Side-chain swaps in an antibody Fv against PTS ascorbate transporter subunit IIB

The target was PTS ascorbate transporter subunit IIB: MKKVLIVCGNGLGSSFIVEMNVKKILAEINKEAEVAHTDLTSAKSETADLILSAKDIAEHLSSHSAKVVGLSNLLDNNKIKEILAENI

The starting antibody Fv was: VH: EVQLVQSGAEVKKPGESLKISCKGSGYSEGLLIIGWVRQMPGKGLEWMGIIYVEDSLIRYSPSFQGQVTISADKSITTAYLQWSSLKASDTAMYYCARDEPDRNINYWGQGTLVTVSS VL: DIVMTQTPLSSPVTLGQPASISCRSSQSLLSRSGRNRLSWLQQRPGQPPRLLIYDVSNRYSGVPDRFSGSGAGTDFTLKISRVEAEDVGVYYCMQSVHLPVTFGGGTKVEIK

Co-folded model of the target and the binder:
């Protein structure tokens, strides 16, 4: 099973919303993946097939073995759906 | 620049309904996630829940599940907090805050004081 | 739910002297990825809260360097090296590692 890793910061629970949204989109396109969220430091050593993050965070992950996609908006459902369909 | 403007102070009686609002402006595209925080008089902060306004994806604190309704109207970039039957113990300051998944929260509304008394 | 316990409840401080605020969580805040997602908020009188420190020790933009955070696991500390008049208010620790998001009970800092 492929793994999608969301790299995000602290908040009032928005990281859980992004994770929930990605899971919802996967279900809509009939795909299965493990979905988790983490911080930048941990992401550098964690294995994944796809990393979703903000663009500035993605710049620090360019050497990662996963496909790293930087987004201007981690809640852009159309772009996330496109990315998931292509990579999962 | 992100701004959150909350509806004005309310004075209500027990049993009455109430819907308060939090209107956002200046947001980044698709990043309008609003959290609700209660502060009872002289007390600390309590997380009530969070909503993604675009899709109305909601998570409630267990303490507030079934006690309030969080909702949104994406067409006017507004989140709502609603009671069907207010109690005196609902007297508090209610804050909304914009939560950004790649940043930390620092966009808070000015607060809405709700007073429920006989 | 993760219980966040702050001490002291009140910290009257002479202007220019240090203040230290403790926050203890009922469970480890060390995420699976190795980072503690603990934040500190400041609430000045009559104002909404504002972010001071995120991820234990990182100052938010515009926060003076007299504020510093430290800790790991279940024990965290906010320090103000030299308290100024504008630092009067209530300080809260906040965890967002597990839902529900929970806060400490607050520590009131005031000038004596």
């Amino acid at each position: 099973m492929k793994k999608v890793l969301i790299v995000c910061g602290n908040g009032l629970g928005s990281s859980f919303i992004v994770e929930m949204n990605v899971k919802k989109i996967l279900a809509e396109i009939n795909k299965e993946a493990e979905v988790a969220h983490t911080d930048l430091t941990s992401a550098k050593s964690e294995t994944a097939d796809l990393i979703l993050s903000a663009k500035d965070i993605a710049e620090h992950l360019s050497s990662h073995s996963a496909k790293v996609v930087g987004l201007s908006n981690l809640l852009d459902n159309n772009k996330i759906k496109e990315i998931l369909a292509e990579n999962i | 620049e992100v701004q959150l403007v909350q509806s004005g102070a309310e004075v209500k009686k027990p049993g009455e309904s109430l819907k308060i609002s939090c209107k956002g402006s200046g947001y980044s595209e698709g990043l309008l996630i609003i959290g609700w925080v209660r502060q009872m008089p002289g007390k600390g902060l309590e997380w009530m829940g969070i909503i993604y306004v675009e899709d109305s994806l909601i998570r409630y604190s267990p303490s507030f599940q079934g006690q309030v309704t969080i909702s949104a109207d994406k067409s006017i970039t507004t989140a709502y907090l609603q009671w069907s039957s207010l109690k005196a113990s609902d007297t508090a300051m209610y804050y909304c805050a914009r939560d950004e998944p790649d940043r930390n929260i620092n966009y808070w509304g000015q607060g809405t004081l709700v007073t429920v008394s006989s | 739910d993760i219980v966040m316990t702050q001490t002291p409840l009140s910290s009257p401080v002479t202007l220019g002297q240090p203040a230290s605020i403790s926050c203890r969580s009922s469970q480890s805040l060390l995420s699976r990825s190795g980072r503690n997602r603990l934040s500190w908020l400041q609430q000045r009188p009559g104002q909404p809260p504002r972010l001071l420190i995120y991820d234990v020790s990182n100052r938010y933009s515009g926060v003076p360097d007299r504020f510093s955070g430290s800790g790991a696991g279940t024990d965290f500390t906010l320090k103000i090296s030299r308290v100024e008049a504008e630092d009067v208010g209530v300080y809260y620790c906040m965890q967002s590692v597990h839902l529900p998001v929970t806060f400490g009970g607050g520590t009131k800092v005031e000038i004596k």

Every structure and binding effect described here was a computational prediction, not a measurement.

The first design made the swap H:P101→G in CDR-H3 (H: and L: mark the binder's heavy and light chains, target residues have no prefix, and each chain is numbered sequentially). The proline lay against S14 and V18 and shared a backbone hydrogen bond with G9. The variant showed reduced predicted binding relative to the starting Fv, which remained the reference. It could not be placed reliably on the target, perhaps because glycine gave up both the ring's packing and its restraint on the loop.

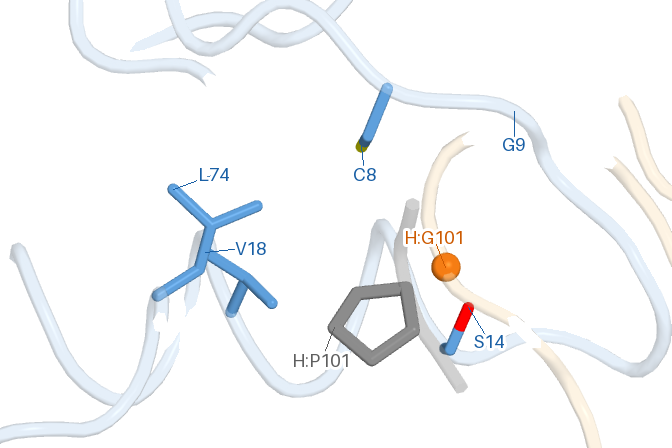
H:P101→G near G9, S14 and V18, with the old side chain gray, the new one orange and target residues blue. The close-ups each come from a single predicted structure, whose polar contacts are dashed; a bond that most other predictions lack is treated as absent in the text.

H:G30→D changed a CDR-H1 glycine that only grazed N73. The swap had essentially no effect on computed binding and was not kept. The aspartate hydrogen-bonded to N73, but that bond may only have repaid the cost of pulling water off a charged group.

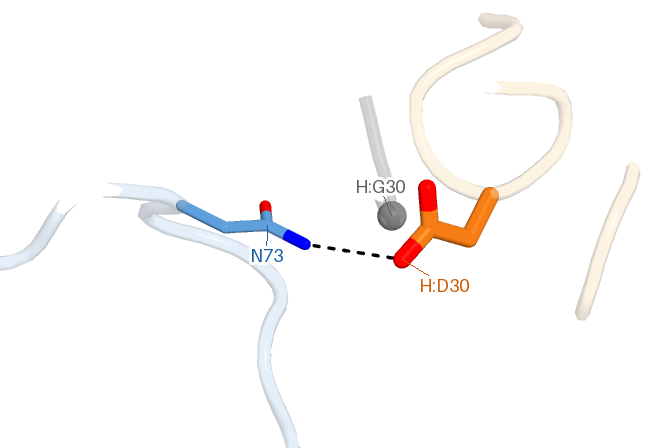
H:G30→D beside N73.

H:N104→S shortened a CDR-H3 side chain that brushed N10. Binding was expected to be neither stronger nor weaker, and the reference stood. Serine touched N10 just as lightly, suggesting that either polar residue contributed little.

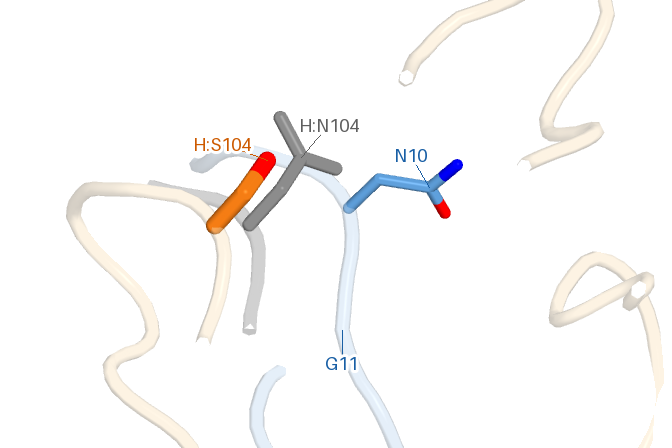
H:N104→S with N10 and G11.

H:I33→R replaced a CDR-H1 isoleucine nestled against S14, I17 and L75. Introducing it lowered the predicted affinity. No dependable pose emerged, but a long, charged side chain probably suited this largely nonpolar patch poorly.

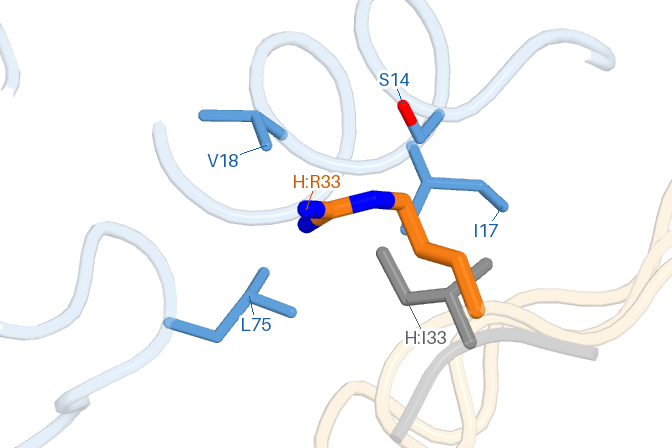
H:I33→R, laid onto the earlier pose, with S14, I17, V18 and L75.

L:V97→L enlarged a CDR-L3 residue that scarcely reached F16. This variant showed reduced binding in the prediction. Its position on the target was uncertain, and valine's faint contact did not explain the loss.

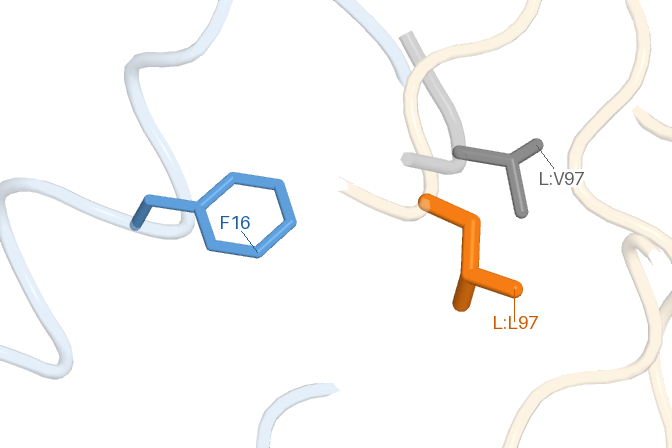
L:V97→L next to F16.

The next design paired H:G35→M with L:D55→S. The CDR-H1 glycine had no lasting target contact, while the CDR-L2 aspartate hydrogen-bonded to N10. Together the swaps weakened modelled binding and left the pose unresolved. Crowding by methionine or loss of the N10 bond could have been responsible, but neither swap was tried alone.

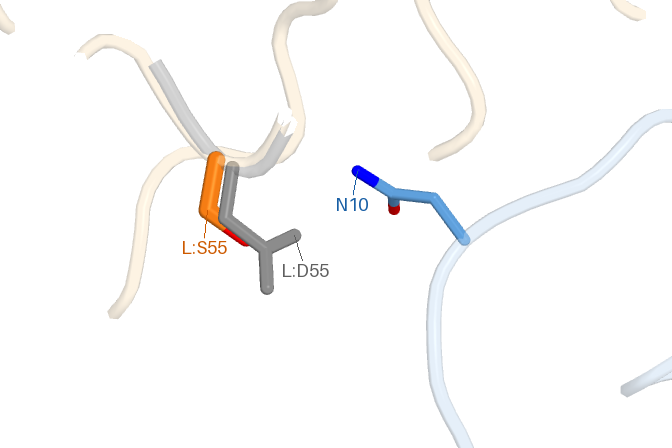
L:D55→S, laid onto the earlier pose, with N10.

L:S96→L removed a CDR-L3 hydroxyl that hydrogen-bonded to the backbone of G11. There was reason to expect weaker binding from this design. No clear pose was found; leucine's side chain cannot make that bond, and probably left a polar stretch of the target loop without a partner.

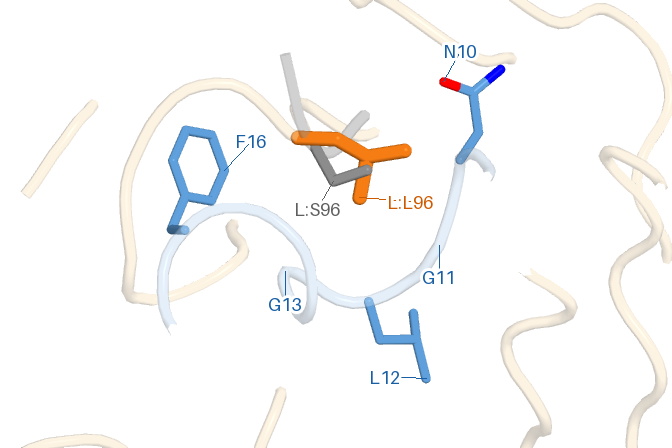
L:S96→L with N10, G11, L12, G13 and F16.

H:I50→L altered a CDR-H2 residue resting on G13 and I17. The swap lowered the computed affinity, and the complex could not be modelled with confidence. Since the two side chains have the same size and similar hydrophobicity, the position of the branch likely mattered.

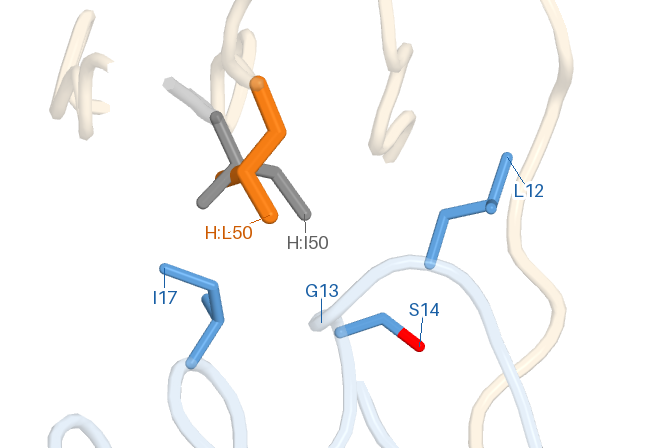
H:I50→L among L12, G13, S14 and I17.

H:L31→Y put an aromatic ring where a CDR-H1 leucine touched L75. The variant showed improved predicted binding and became the reference. Tyrosine kept the L75 contact and also reached N73, so its broader face plausibly covered this loop better. Elsewhere, L:R35 gained a salt bridge with D39, and L:R37 a hydrogen bond to the G9 backbone.

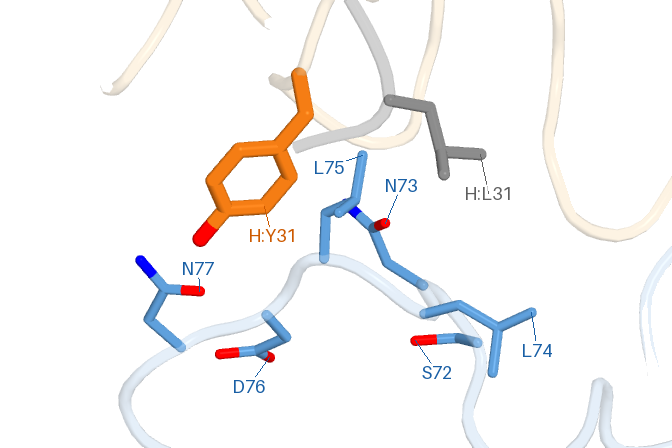
H:L31→Y along the stretch from S72 to N77, including N73 and L75.

L:S33→N and L:R35→K came together in CDR-L1. The serine hydrogen-bonded to T38 and E46 and touched S42; the arginine lay along D39, T41 and S42, forming a salt bridge with D39. The pair had no real effect on modelled binding and was dropped. Asparagine touched S42 and bonded to S45, while lysine only skimmed D39 and T41. Hydrogen bonds from L:R37 to the C8 and G9 backbones and from L:S39 to N10 also vanished. The contacts did not explain why these losses cost so little.

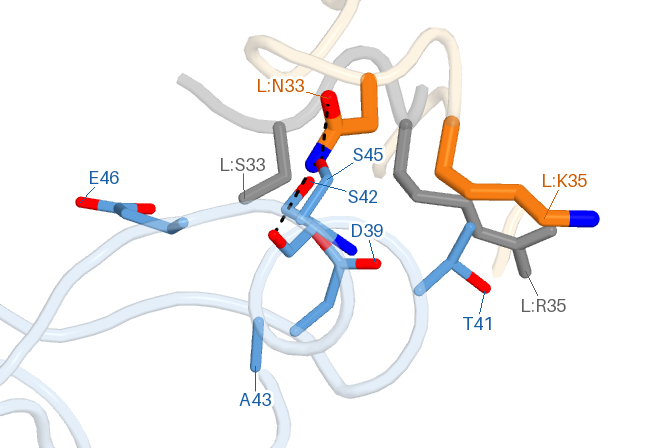
L:S33→N and L:R35→K, with the old binder laid onto the new pose, near D39, T41, S42, S45 and E46.

H:L57→P replaced a CDR-H2 leucine that leaned on the helical residues M20 and N21. Binding was expected to be weaker. Proline retained M20 but not N21, and H:R59 lost its own contact with M20. The short, rigid ring probably covered less of the helix and disturbed its neighbors.

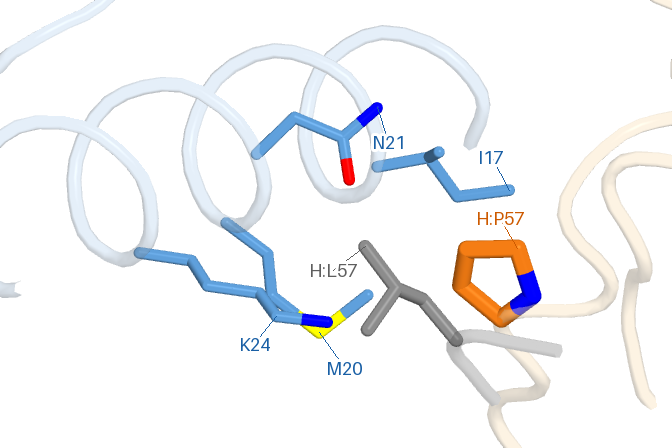
H:L57→P facing I17, M20, N21 and K24.

H:I33→Y exchanged the isoleucine on S14, I17 and L75 for an aromatic residue. Introducing tyrosine lowered the predicted affinity and gave no trustworthy pose. Taken with the arginine result, this suggested a site with little room for larger side chains, charged or not.

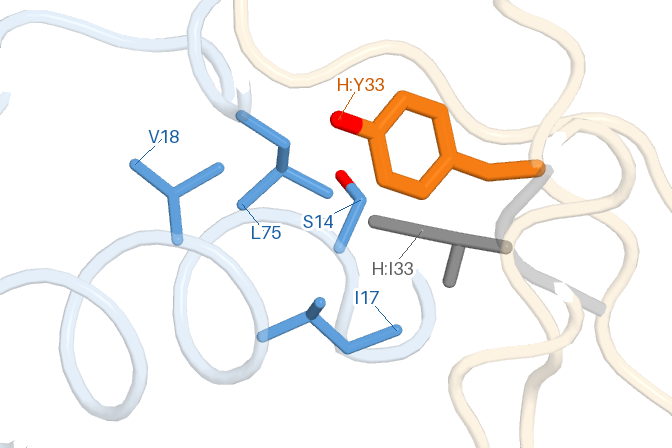
H:I33→Y with S14, I17, V18 and L75.

L:S33→K replaced the serine that bonded to T38 and E46 and touched S42. The swap improved computed binding and was carried into the reference. Yet lysine made no persistent target contact, and H:Y52 lost a hydrogen bond to the L75 backbone, so the contacts did not account for the gain. Longer-range attraction to the acidic D39 and E46 was one possibility.

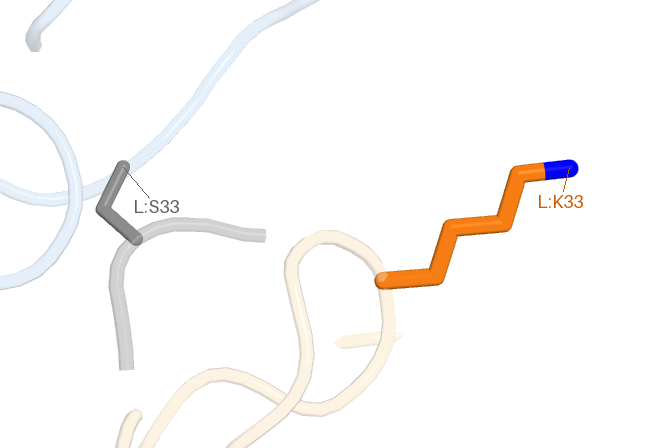
L:S33→K, with the old binder laid onto the new pose and no target residue close enough to draw.

Another design combined L:S31→F with L:S96→N. The first serine, in CDR-L1, had no stable target contact, while the second hydrogen-bonded to N10 in this reference. There was reason to expect stronger binding, and both swaps were kept. Phenylalanine lay across H37, T38 and D39, and asparagine rested on N10 and bonded to the G11 backbone. Nearby, L:R32 gained packing and a hydrogen bond with T38, and L:K33 reached S42, although H:I50 lost contact with S14. The ring may have buried new surface while asparagine, unlike leucine, preserved polar pairing, but neither could be credited alone.

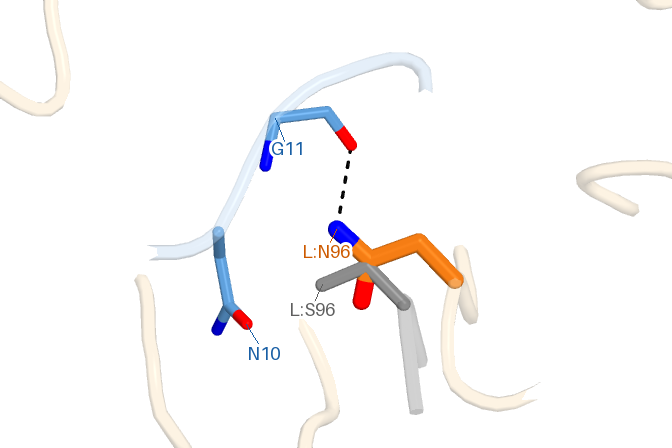
L:S96→N beside N10 and G11.

H:L57→P was then made in the updated reference, where leucine still touched M20 and N21. It lowered the predicted affinity sharply. Proline again held only M20; this time H:Y52 also came away from I17, and H:D55 lost its salt bridge with K24 and its hydrogen bond to N77. Such widespread losses suggested that proline distorted CDR-H2.

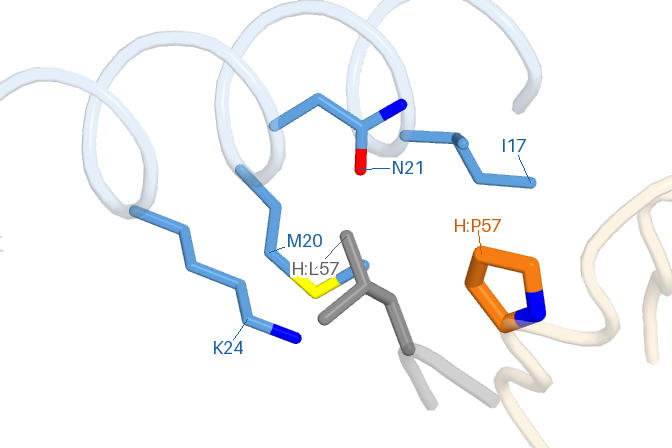
H:L57→P with I17, M20, N21 and K24.

L:R37→Y replaced a CDR-L1 arginine that hydrogen-bonded to the C8 backbone and to N10, which it also lay against. The variant showed reduced modelled binding. Tyrosine touched N10 and D39 but made neither bond, and L:R32 lost its bond to T38. Ring packing apparently could not stand in for arginine's hydrogen-bond donors.

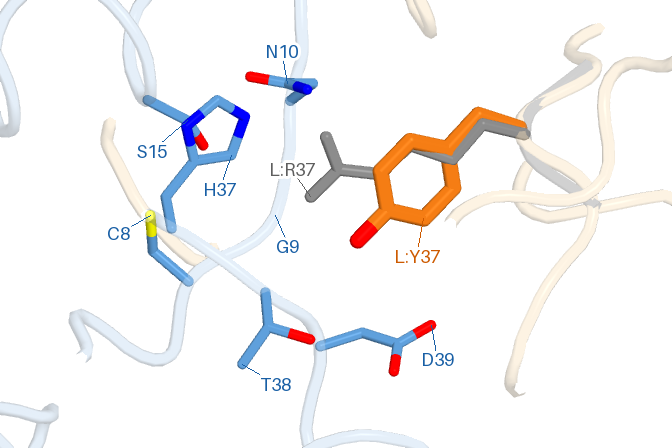
L:R37→Y near C8, G9, N10, T38 and D39.

L:R35→N put a short, neutral amide in place of the arginine that touched D39 and formed a salt bridge with it. The swap improved predicted binding and joined the reference. Asparagine stayed against D39 and hydrogen-bonded to it, while L:R32 gained a bond to the H37 backbone and H:I50 regained S14. As the earlier lysine design had hinted, the salt bridge seemed dispensable; a shorter side chain may have let CDR-L1 settle more closely.

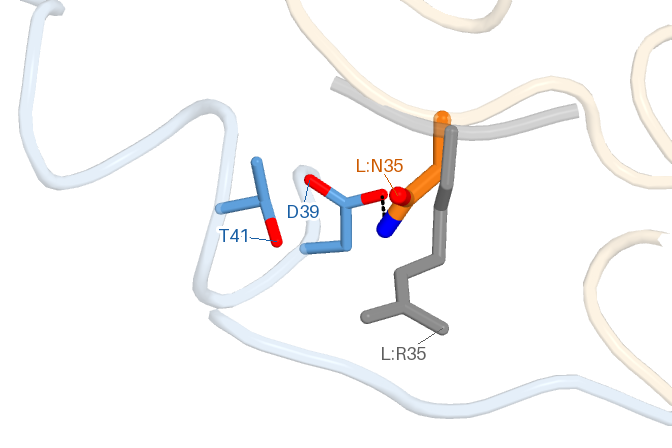
L:R35→N beside D39 and T41.

The best design overall carried H:L31→Y, L:S31→F, L:S33→K, L:R35→N and L:S96→N. It was predicted to bind far better than the starting Fv, with a confidently modelled interface. Its sequence was: VH: EVQLVQSGAEVKKPGESLKISCKGSGYSEGYLIIGWVRQMPGKGLEWMGIIYVEDSLIRYSPSFQGQVTISADKSITTAYLQWSSLKASDTAMYYCARDEPDRNINYWGQGTLVTVSS VL: DIVMTQTPLSSPVTLGQPASISCRSSQSLLFRKGNNRLSWLQQRPGQPPRLLIYDVSNRYSGVPDRFSGSGAGTDFTLKISRVEAEDVGVYYCMQNVHLPVTFGGGTKVEIK

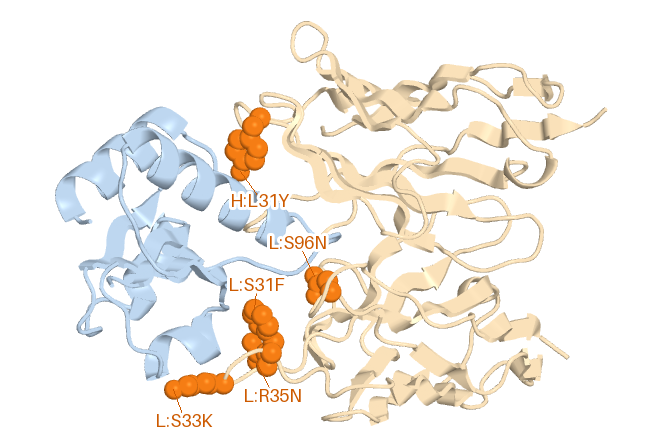
The whole final complex, with the target pale blue, the binder pale orange and the side chains that differ from the start as orange spheres.

The predictions favored closely fitted nonpolar side chains against the target's S14 to N21 helix and L75: isoleucine at H:33 and H:50, leucine at H:57 and proline at H:101. Aromatic rings suited the flanks, with tyrosine at H:31 over N73 and L75 and, in a paired swap, phenylalanine at L:31 over H37 to D39.

Along the C8 to G13 loop, they favored hydrogen-bonding partners, namely arginine at L:37, serine or asparagine at L:96, and possibly aspartate at L:55. H:D99 bonded to the backbone from L12 to S14, and H:W47 and L:V101 lay against L12, though none of these was varied. Near the acidic D39 and E46, the preferred residues were lysine at L:33 and asparagine at L:35.

The predictions argued against larger residues at H:33, leucine at H:50, L:96 or L:97, tyrosine at L:37, and swaps that altered loop rigidity by removing proline from H:101 or adding it at H:57.